Researcher: An arginine sits on a strand of our target, two places from an aspartate and close to a helix. The protein is A-type ATP synthase subunit E from Methanococcoides burtonii, and the binder is a nanobody.

Target: MGLETVIKDIMSAAQTEVNVINADADAEVSQILDDARQTAKKIMGDRLAKAEDDIKRLRQQEISSANLEVKRAMLNARKEVLDKVYNNAIDSIVSLPGSKQEELLKAIIDENDSNGSNIYSNKDSEKLVRKLSSLEYAGNIDCIGGLTIENSDGTVRLDYTYDMILKNVNEQSLKQTSDILFG

Starting binder: QWQLVESGGGLVQAGGSLRLSCTASGFDFSANSIGWYRQTAGNEREWVALIQAGGRTSYADSVKGRFTISRDNAKNTVYLQMNSLKPEDTAVYYCTARRARNIFYNVEYWGQGTPVTVSS

Modelled complex:
């Protein structure tokens, strides 16, 4: 009877010690898994935060690119309109009625009557220019219309050709377009 | 009283070089586009090269790569360096200064010319 009781006490103490060891092992495993879950949650949160920052940066880049595209499209449309206006102006000047052609040429000649010696125009305008001007008609030039006036030794020329007027107007418009793009 | 004077012309063998100068007196080149033209007997003046007030240069196709235009605003002088000269470059070379007075007309000033002969 005493030996059986001592054996039961030894076995119960051993089983209690095994239960403590297993409980400690279970607690350690739970801690390892909880630490792993916290680490995974942090990695996921950091990756989502980085993705959000990347999206914000890309959106800012897209907005800046879109604004530049709109500015370029507006300036290109303005240039197209100006090109059409200049082409229409050429067509309008060339197709002016003879009375209007005479009026334009007379105004230029009257402004310069005392300052030149020689006058030039295109072939189509020669008869009219000879009629309107007392200057010596010195020859034809290749131009849309208008005239050139030159002093006696050829050292000074006044270029009143329609070609030059349209070129000057077009160059002013291109400068304004360039200033908008770089401003 | 203003004046443009060309210099540096002469006789040169084909493949040779000349440097033309154009000097202004009585006005300031710095606001003008300066150009070179040339003329053979019985023909109209042919554009050769241009240098704008801002320094941009342009050339006729027949002279690209052989001729170089430059300016020295302190000396009121424009140069035309002509290399690899050909007999067809034989002409009287004129300097011109151009400025728009307004949108309706330009004033052109011309020198008296300097003859260049390129022998074969």
């Amino acid at each position: 009877m005493g030996l059986e009781t001592v054996i039961k006490d030894i076995m119960s103490a051993a089983q209690t010690e095994v239960n403590v060891i297993n409980a400690d092992a279970d607690a350690e495993v739970s801690q390892i898994l909880d630490d792993a879950r916290q680490t995974a949650k942090k990695i996921m949160g950091d990756r989502l935060a980085k993705a959000e920052d990347d999206i914000k940066r890309l959106r800012q880049q897209e907005i800046s690119s879109a604004n530049l595209e709109v500015k370029r499209a507006m300036l290109n449309a303005r240039k197209e309109v100006l090109d059409k206006v200049y082409n229409n102006a050429i067509d309008s000047i060339v197709s002016l009625p003879g009375s209007k052609q005479e009026e334009l040429l007379k105004a230029i000649i009257d402004e310069n009557d005392s300052n030149g010696s020689n006058i030039y125009s295109n072939k189509d305008s020669e008869k009219l220019v000879r009629k309107l001007s007392s200057l010596e008609y010195a020859g034809n030039i290749d131009c849309i219309g208008g005239l050139t006036i030159e002093n006696s030794d050829g050292t000074v020329r006044l270029d009143y050709t329609y070609d030059m007027i349209l070129k000057n107007v077009n160059e002013q418009s291109l400068k304004q377009t360039s200033d908008i793009l770089f401003g | 009283q203003w004046q443009l004077v060309e210099s540096g012309g002469g006789l040169v063998q084909a493949g040779g070089s000349l440097r033309l100068s154009c000097t202004a007196s009585g006005f300031d080149f710095s606001a003008n586009s300066i150009g070179w033209y040339r003329q053979t007997a019985g023909n109209e003046r042919e554009w050769v090269a241009l240098i704008q007030a801002g320094g941009r240069t342009s050339y006729a196709d027949s002279v690209k790569g052989r001729f170089t235009i430059s300016r020295d605003n302190a000396k009121n002088t424009v140069y035309l360096q002509m290399n690899s000269l050909k007999p067809e470059d034989t002409a009287v070379y004129y300097c011109t200064a151009r400025r728009a007075r307004n949108i309706f007309y330009n004033v052109e000033y011309w020198g008296q010319g300097t003859p260049v002969t390129v022998s074969s």

How do they meet?

Modeller: All structures and binding outcomes here are computed predictions, not measurements. Numbering is sequential along each chain, not by an antibody scheme. The binder's CDR3 runs alongside that strand, with Asn106, Glu108 and framework Trp110 making backbone hydrogen bonds to target Asp159, Arg157 and Thr155, respectively. This design is our first reference, the best so far, on which each candidate is built.

Researcher: If we introduce I103F+V107Y, should we expect the binder to improve?

Modeller: No, expect a large decline. Binder Ile103 rests against target Val169, and binder Val107 against target Leu158. With both replaced, no reliable pose emerges. The aromatic rings may be too bulky, though either replacement could be responsible.

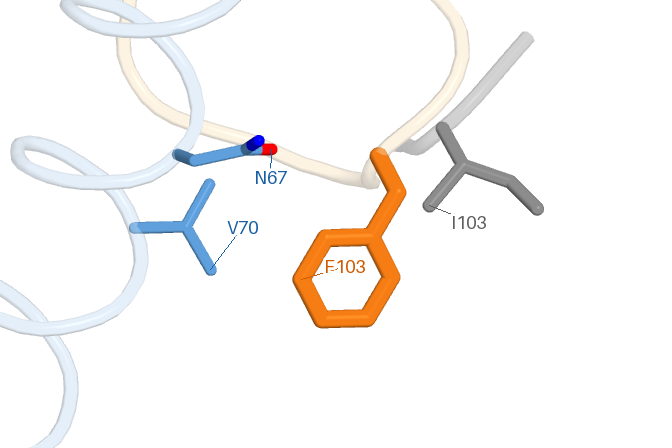
I103F with target Asn67 and Val70, showing the old side chain in gray, the new in orange and target residues in blue. In every panel, a dashed line is a polar contact in that particular model; the text follows the consensus of the predictions, so the two can differ.

Researcher: Is Y105K+N106Y+E108L worse at binding than the reference?

Modeller: Yes, it is predicted to be far worse, and cannot be placed with confidence. In the reference, Tyr105 lies against target Leu158 and Tyr160, while Asn106 and Glu108 pair with the target's backbone. Changing all three together probably unsettles that stretch.

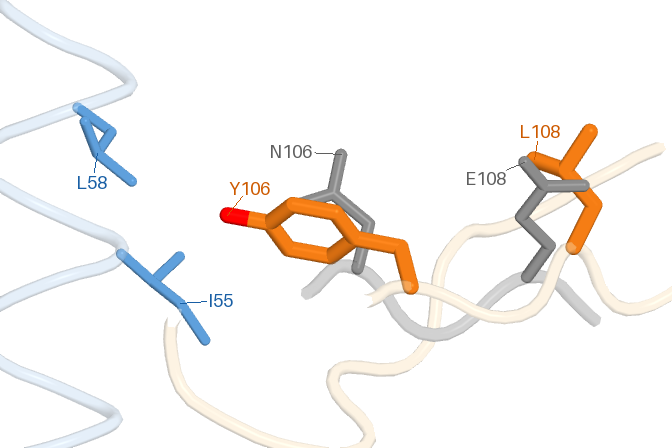
N106Y+E108L with target Ile55 and Leu58.

Researcher: Can I order I34F+A100P+N106S without worrying about losing binding?

Modeller: Yes, binding is predicted to improve, and this becomes the reference. Binder Ser106 keeps the backbone bond to target Asp159 and the contact with Met164, though asparagine's bond to Asn168 goes. Binder Pro100, like alanine, only grazes Asn168, and CDR1 position 34 has no stable contact either way. Serine may fit better, or proline may stiffen the loop.

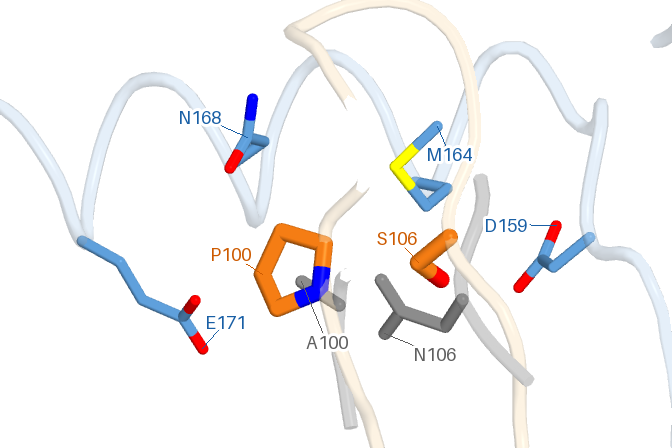
N106S+A100P with target Asp159, Met164, Asn168 and Glu171.

Researcher: Would N32A+N102G+S106N disrupt binding to the target?

Modeller: Yes, modelled binding weakens. Binder Asn106 regains its hydrogen bond to target Asn168, but position 102 loses a backbone-mediated bond to the same residue. CDR1 position 32 stays out of steady contact. Restoring a hydrogen bond does not guarantee a better candidate.

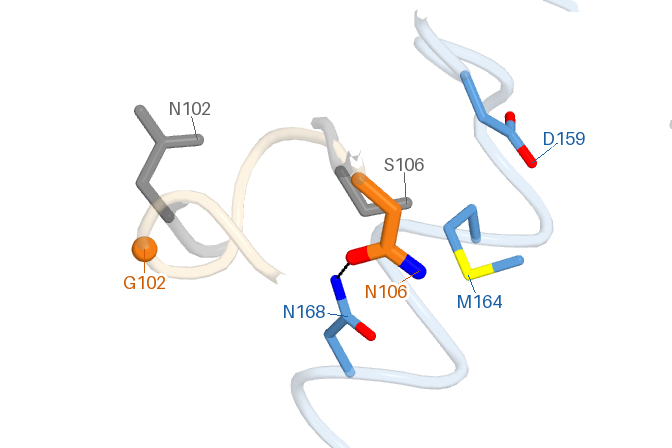
S106N+N102G with target Asp159, Met164 and Asn168.

Researcher: How is the thermodynamic favourability of binding affected by Q52S+V107I?

Modeller: It drops sharply in the prediction, leaving no dependable pose. Binder Gln52, in CDR2, has no steady contact to lose, whereas Val107 touches target Leu158 between backbone-paired positions. Even one extra carbon may crowd that spot, although V107I is not isolated.

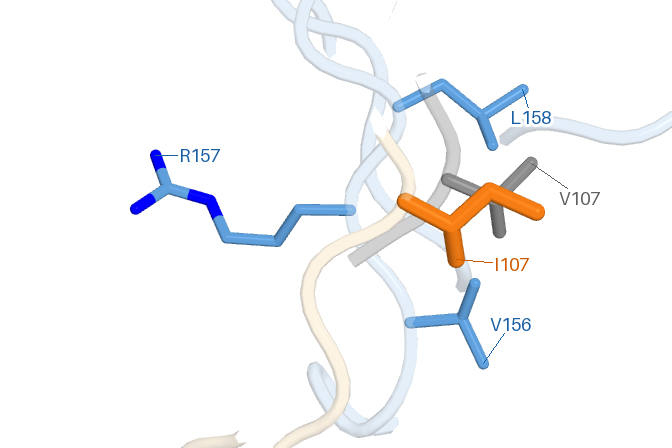
V107I with target Val156, Arg157 and Leu158.

Researcher: What's the verdict on I103R+S106W?

Modeller: Unfavourable, with much weaker predicted binding. In the reference, Ile103 brushes the target helix and Ser106 tucks against target Met164. The candidate's placement is uncertain, but a charge by the helix or a large ring beside the paired backbones could plausibly obstruct docking.

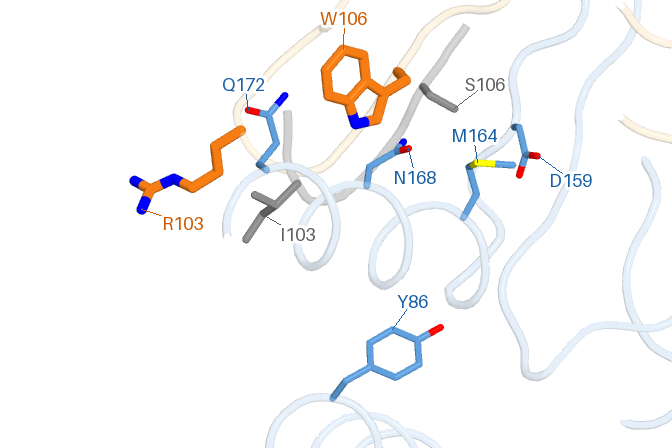
S106W+I103R with target Tyr86, Asp159, Met164, Asn168 and Gln172.

Researcher: If we introduce Q52A+R98E+S106N, should we expect an improvement?

Modeller: No, expect a steep decline. Binder Arg98, in CDR3, sits near target Lys167, so reversing its charge might seem helpful, yet no convincing complex forms. The cause is unclear, since the binder also loses Ser106, against target Met164, and the noncontacting Gln52.

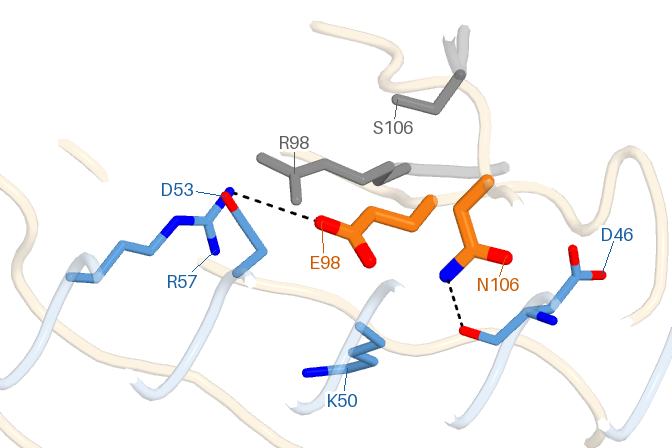
S106N+R98E with target Asp46, Lys50, Asp53 and Arg57.

Researcher: Is A53V+N102G+E108I worse at binding than the reference?

Modeller: No, it is predicted to be better, and becomes the reference. Binder Ile108 keeps the backbone bond to target Arg157 while removing a negative charge near target Asp159, which may relieve repulsion. Binder Gly102 gives up a backbone-mediated bond to target Asn168, but binder Tyr105 gains one, and framework Trp2 settles against target Thr155 and Val156. CDR2 position 53 makes no lasting contact before or after. The credit belongs to the set.

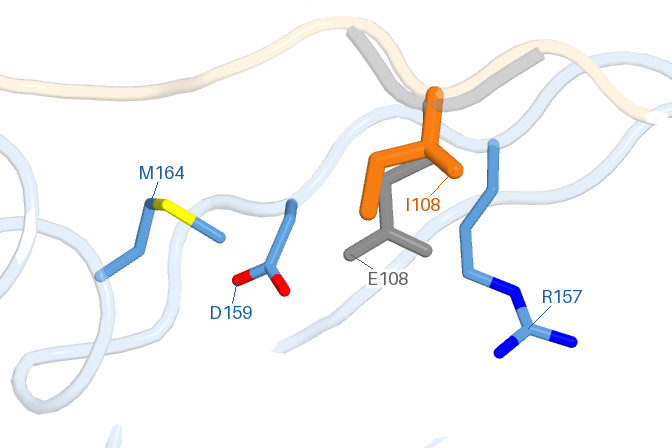
E108I with target Arg157, Asp159 and Met164.

Researcher: Can I order F34L+Q52E without risking binding?

Modeller: Yes, binding is expected to hold steady, so the reference stays. Binder position 34 remains off the interface. Gln52 skims target Glu171, and glutamate puts a like charge there. New contacts from binder Pro100 to target Asn168 and binder Trp110 to target Arg157 may offset that.

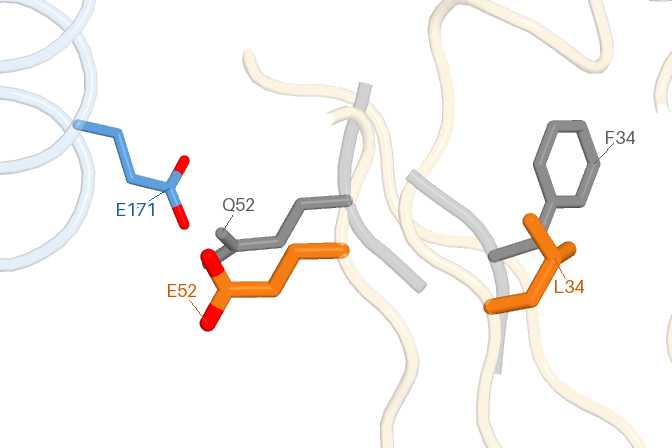
Q52E+F34L with target Glu171.

Researcher: Would Q52G+I108R disrupt binding?

Modeller: Yes, severely, according to the prediction, which finds no trustworthy pose. Binder Ile108 pairs with target Arg157, so arginine there could bring two positive charges together. Glycine at binder position 52 removes a side chain that grazes target Glu171, and may loosen CDR2.

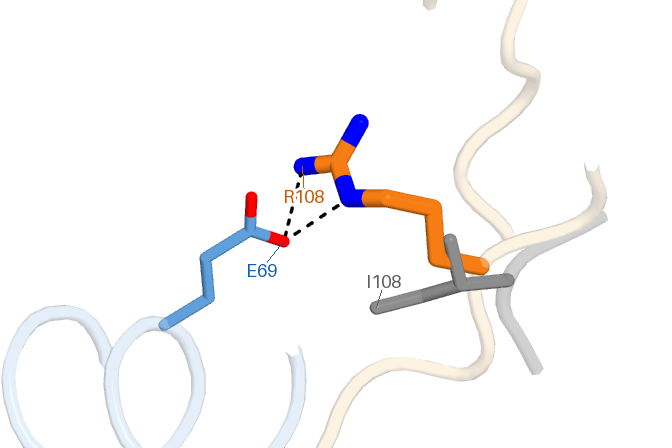
I108R with target Glu69.

Researcher: How does S106N+I108E affect the thermodynamic favourability of binding?

Modeller: Computed favourability falls a long way. Both binder positions keep their backbone bonds, but Glu108 again sits near target Asp159, and binder Arg98 loses its packing against target Met164 and Lys167 and its bond to Asn168. Those costs seem to outweigh new hydrogen bonds to target Glu171 and Gln172.

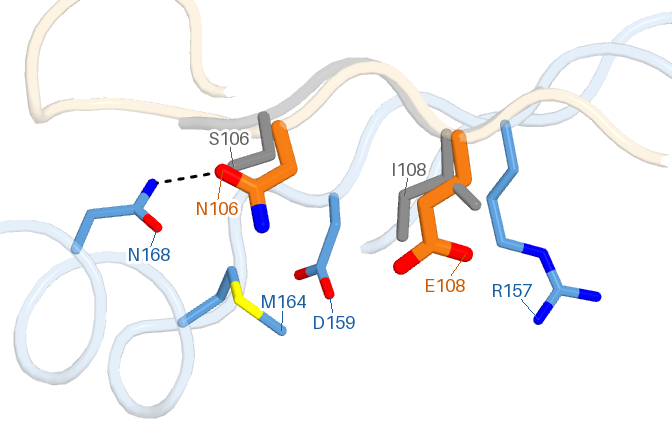
S106N+I108E with target Arg157, Asp159, Met164 and Asn168.

Researcher: What's the verdict on R98S+S106N+I108E?

Modeller: Unfavourable, with far weaker predicted binding and no settled pose. In the reference, Arg98 lies along target Met164 and Lys167, hydrogen-bonds to Asn168 and forms a salt bridge with Glu171. Serine cannot span those helix residues. Still, the other two replacements already fare badly together, so its own cost is unknown.

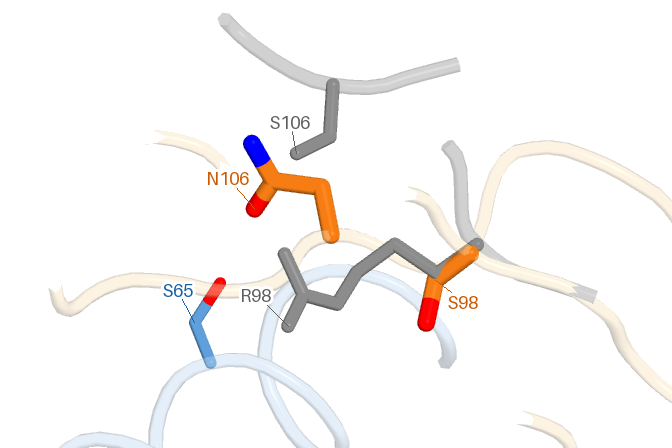
S106N+R98S with target Ser65.

Researcher: If we introduce F34L+R99E, should we expect the binder to improve?

Modeller: Yes, a slight improvement is expected, and both are carried into the reference. Neither binder position, in CDR1 and CDR3 respectively, touches the target steadily before or after, so the contacts do not explain the gain.

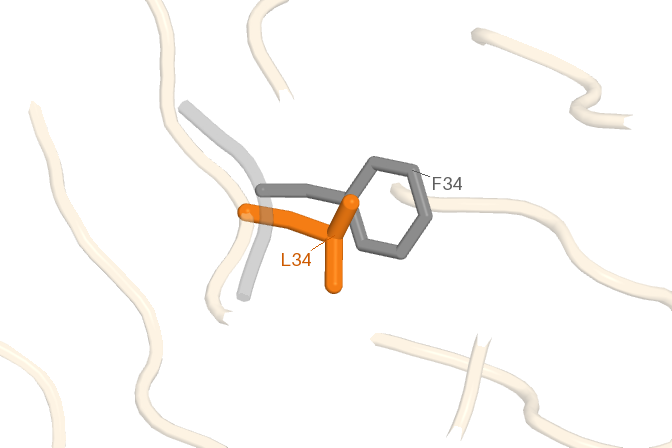
F34L, with no target residue near enough to draw.

Researcher: Is R98E+I108E worse at binding than the reference?

Modeller: Yes, far worse as modelled. Binder Glu98 still touches target Met164 and gains a salt bridge with Lys167, but arginine's links to Asn168 and Glu171 disappear. Binder Glu108 keeps its backbone bond while returning negative charge beside target Asp159. Satisfying one charged neighbour apparently cannot repay those changes.

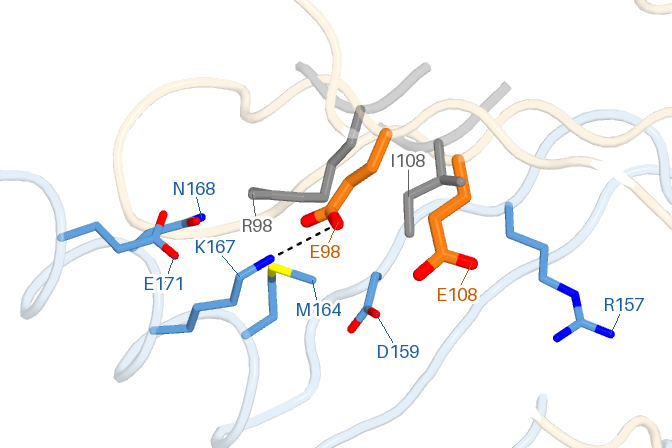
I108E+R98E with target Arg157, Asp159, Met164, Lys167, Asn168 and Glu171.

Researcher: Can I order R98S+P100G+I108E without worrying about losing binding?

Modeller: No, predicted binding drops heavily, and the binder finds no clear position. Likely liabilities are losing binder Arg98's hold on the helix and placing an acid near target Asp159. Binder Pro100 only brushes the helix, but glycine there could make CDR3 floppier.

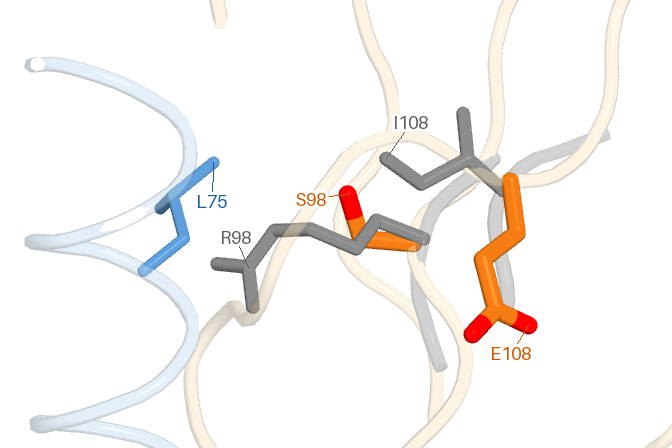
R98S+I108E with target Leu75.

Researcher: Would R98W+Y105M+Y109L disrupt binding?

Modeller: Yes, a major disruption is predicted. Binder Trp98 holds none of arginine's helix contacts, and binder Ile103 leaves target Val169. Binder Met105 and Leu109 still touch target Tyr160 and Val156, respectively, as the tyrosines do. Framework Glu44 newly reaches target Ile141 and Asp142, suggesting that the binder shifts as its grip on the helix loosens.

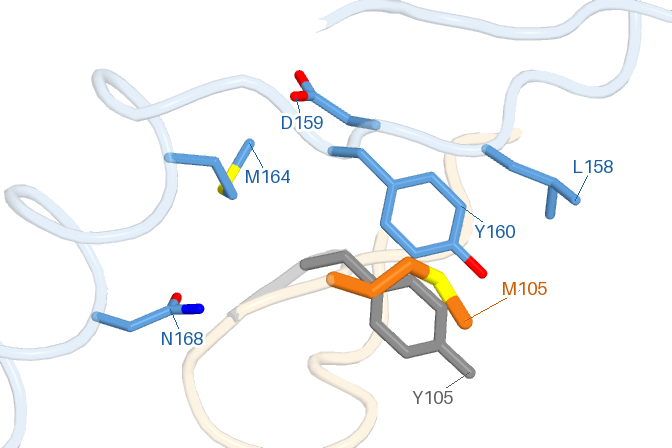
Y105M with target Leu158, Asp159, Tyr160, Met164 and Asn168.

Researcher: How is the thermodynamic favourability of binding affected by S106N+I108Q?

Modeller: It is predicted to go down greatly. Both backbone bonds survive, and binder Gln108 adds a hydrogen bond to target Arg157. However, binder position 106 loses its bond to target Asn168, and binder Arg98 no longer rests on target Met164 and Lys167. Glutamine is neutral, so repulsion from target Asp159 cannot explain this loss. Asparagine may be displacing Arg98, whose packing also disappears with S106N+I108E.

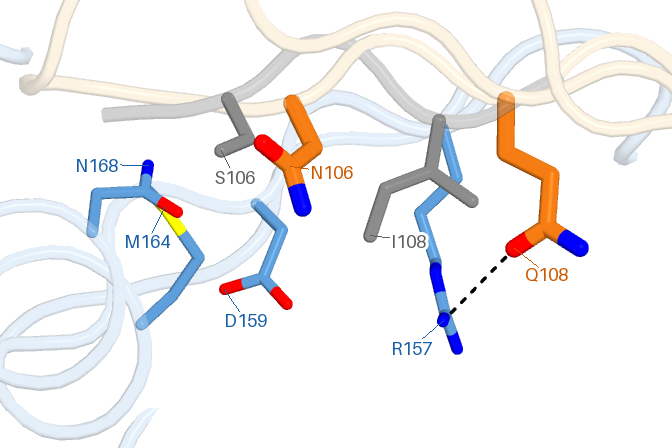
S106N+I108Q with target Arg157, Asp159, Met164 and Asn168.

Researcher: Which design ranks highest overall?

Modeller: The reference after F34L+R99E, which is predicted to bind far better than the start. Relative to that start, it carries I34L+A53V+R99E+A100P+N102G+N106S+E108I.

Its sequence: QWQLVESGGGLVQAGGSLRLSCTASGFDFSANSLGWYRQTAGNEREWVALIQVGGRTSYADSVKGRFTISRDNAKNTVYLQMNSLKPEDTAVYYCTAREPRGIFYSVIYWGQGTPVTVSS

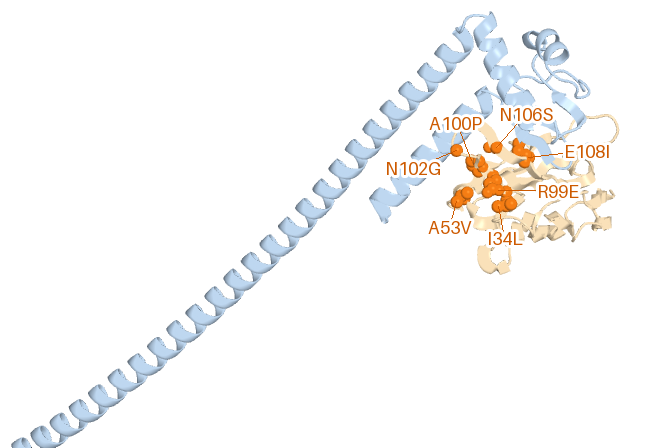
The whole final complex, with the target in pale blue, the binder in pale orange and side chains that differ from the start as orange spheres.

Researcher: What does this target want from a binder?

Modeller: The predictions favour backbone pairing from binder positions 106, 108 and 110 to target Asp159, Arg157 and Thr155, with a small serine at 106 and a nonpolar isoleucine at 108. Around that pairing they favour hydrophobic packing: binder Val107 on target Leu158, Ile103 on target Val169, Tyr105 on target Tyr160, Tyr109 and Trp2 on target Val156, and Trp110 on target Thr155. At binder position 98 they favour arginine, long enough to lie along the target helix and bond with Asn168 and Glu171.

They disfavour candidates with more bulk at binder positions 103, 106 or 107, a charge at 108, or a replacement for Arg98. Because the replacements come in groups, each single-position preference remains an inference.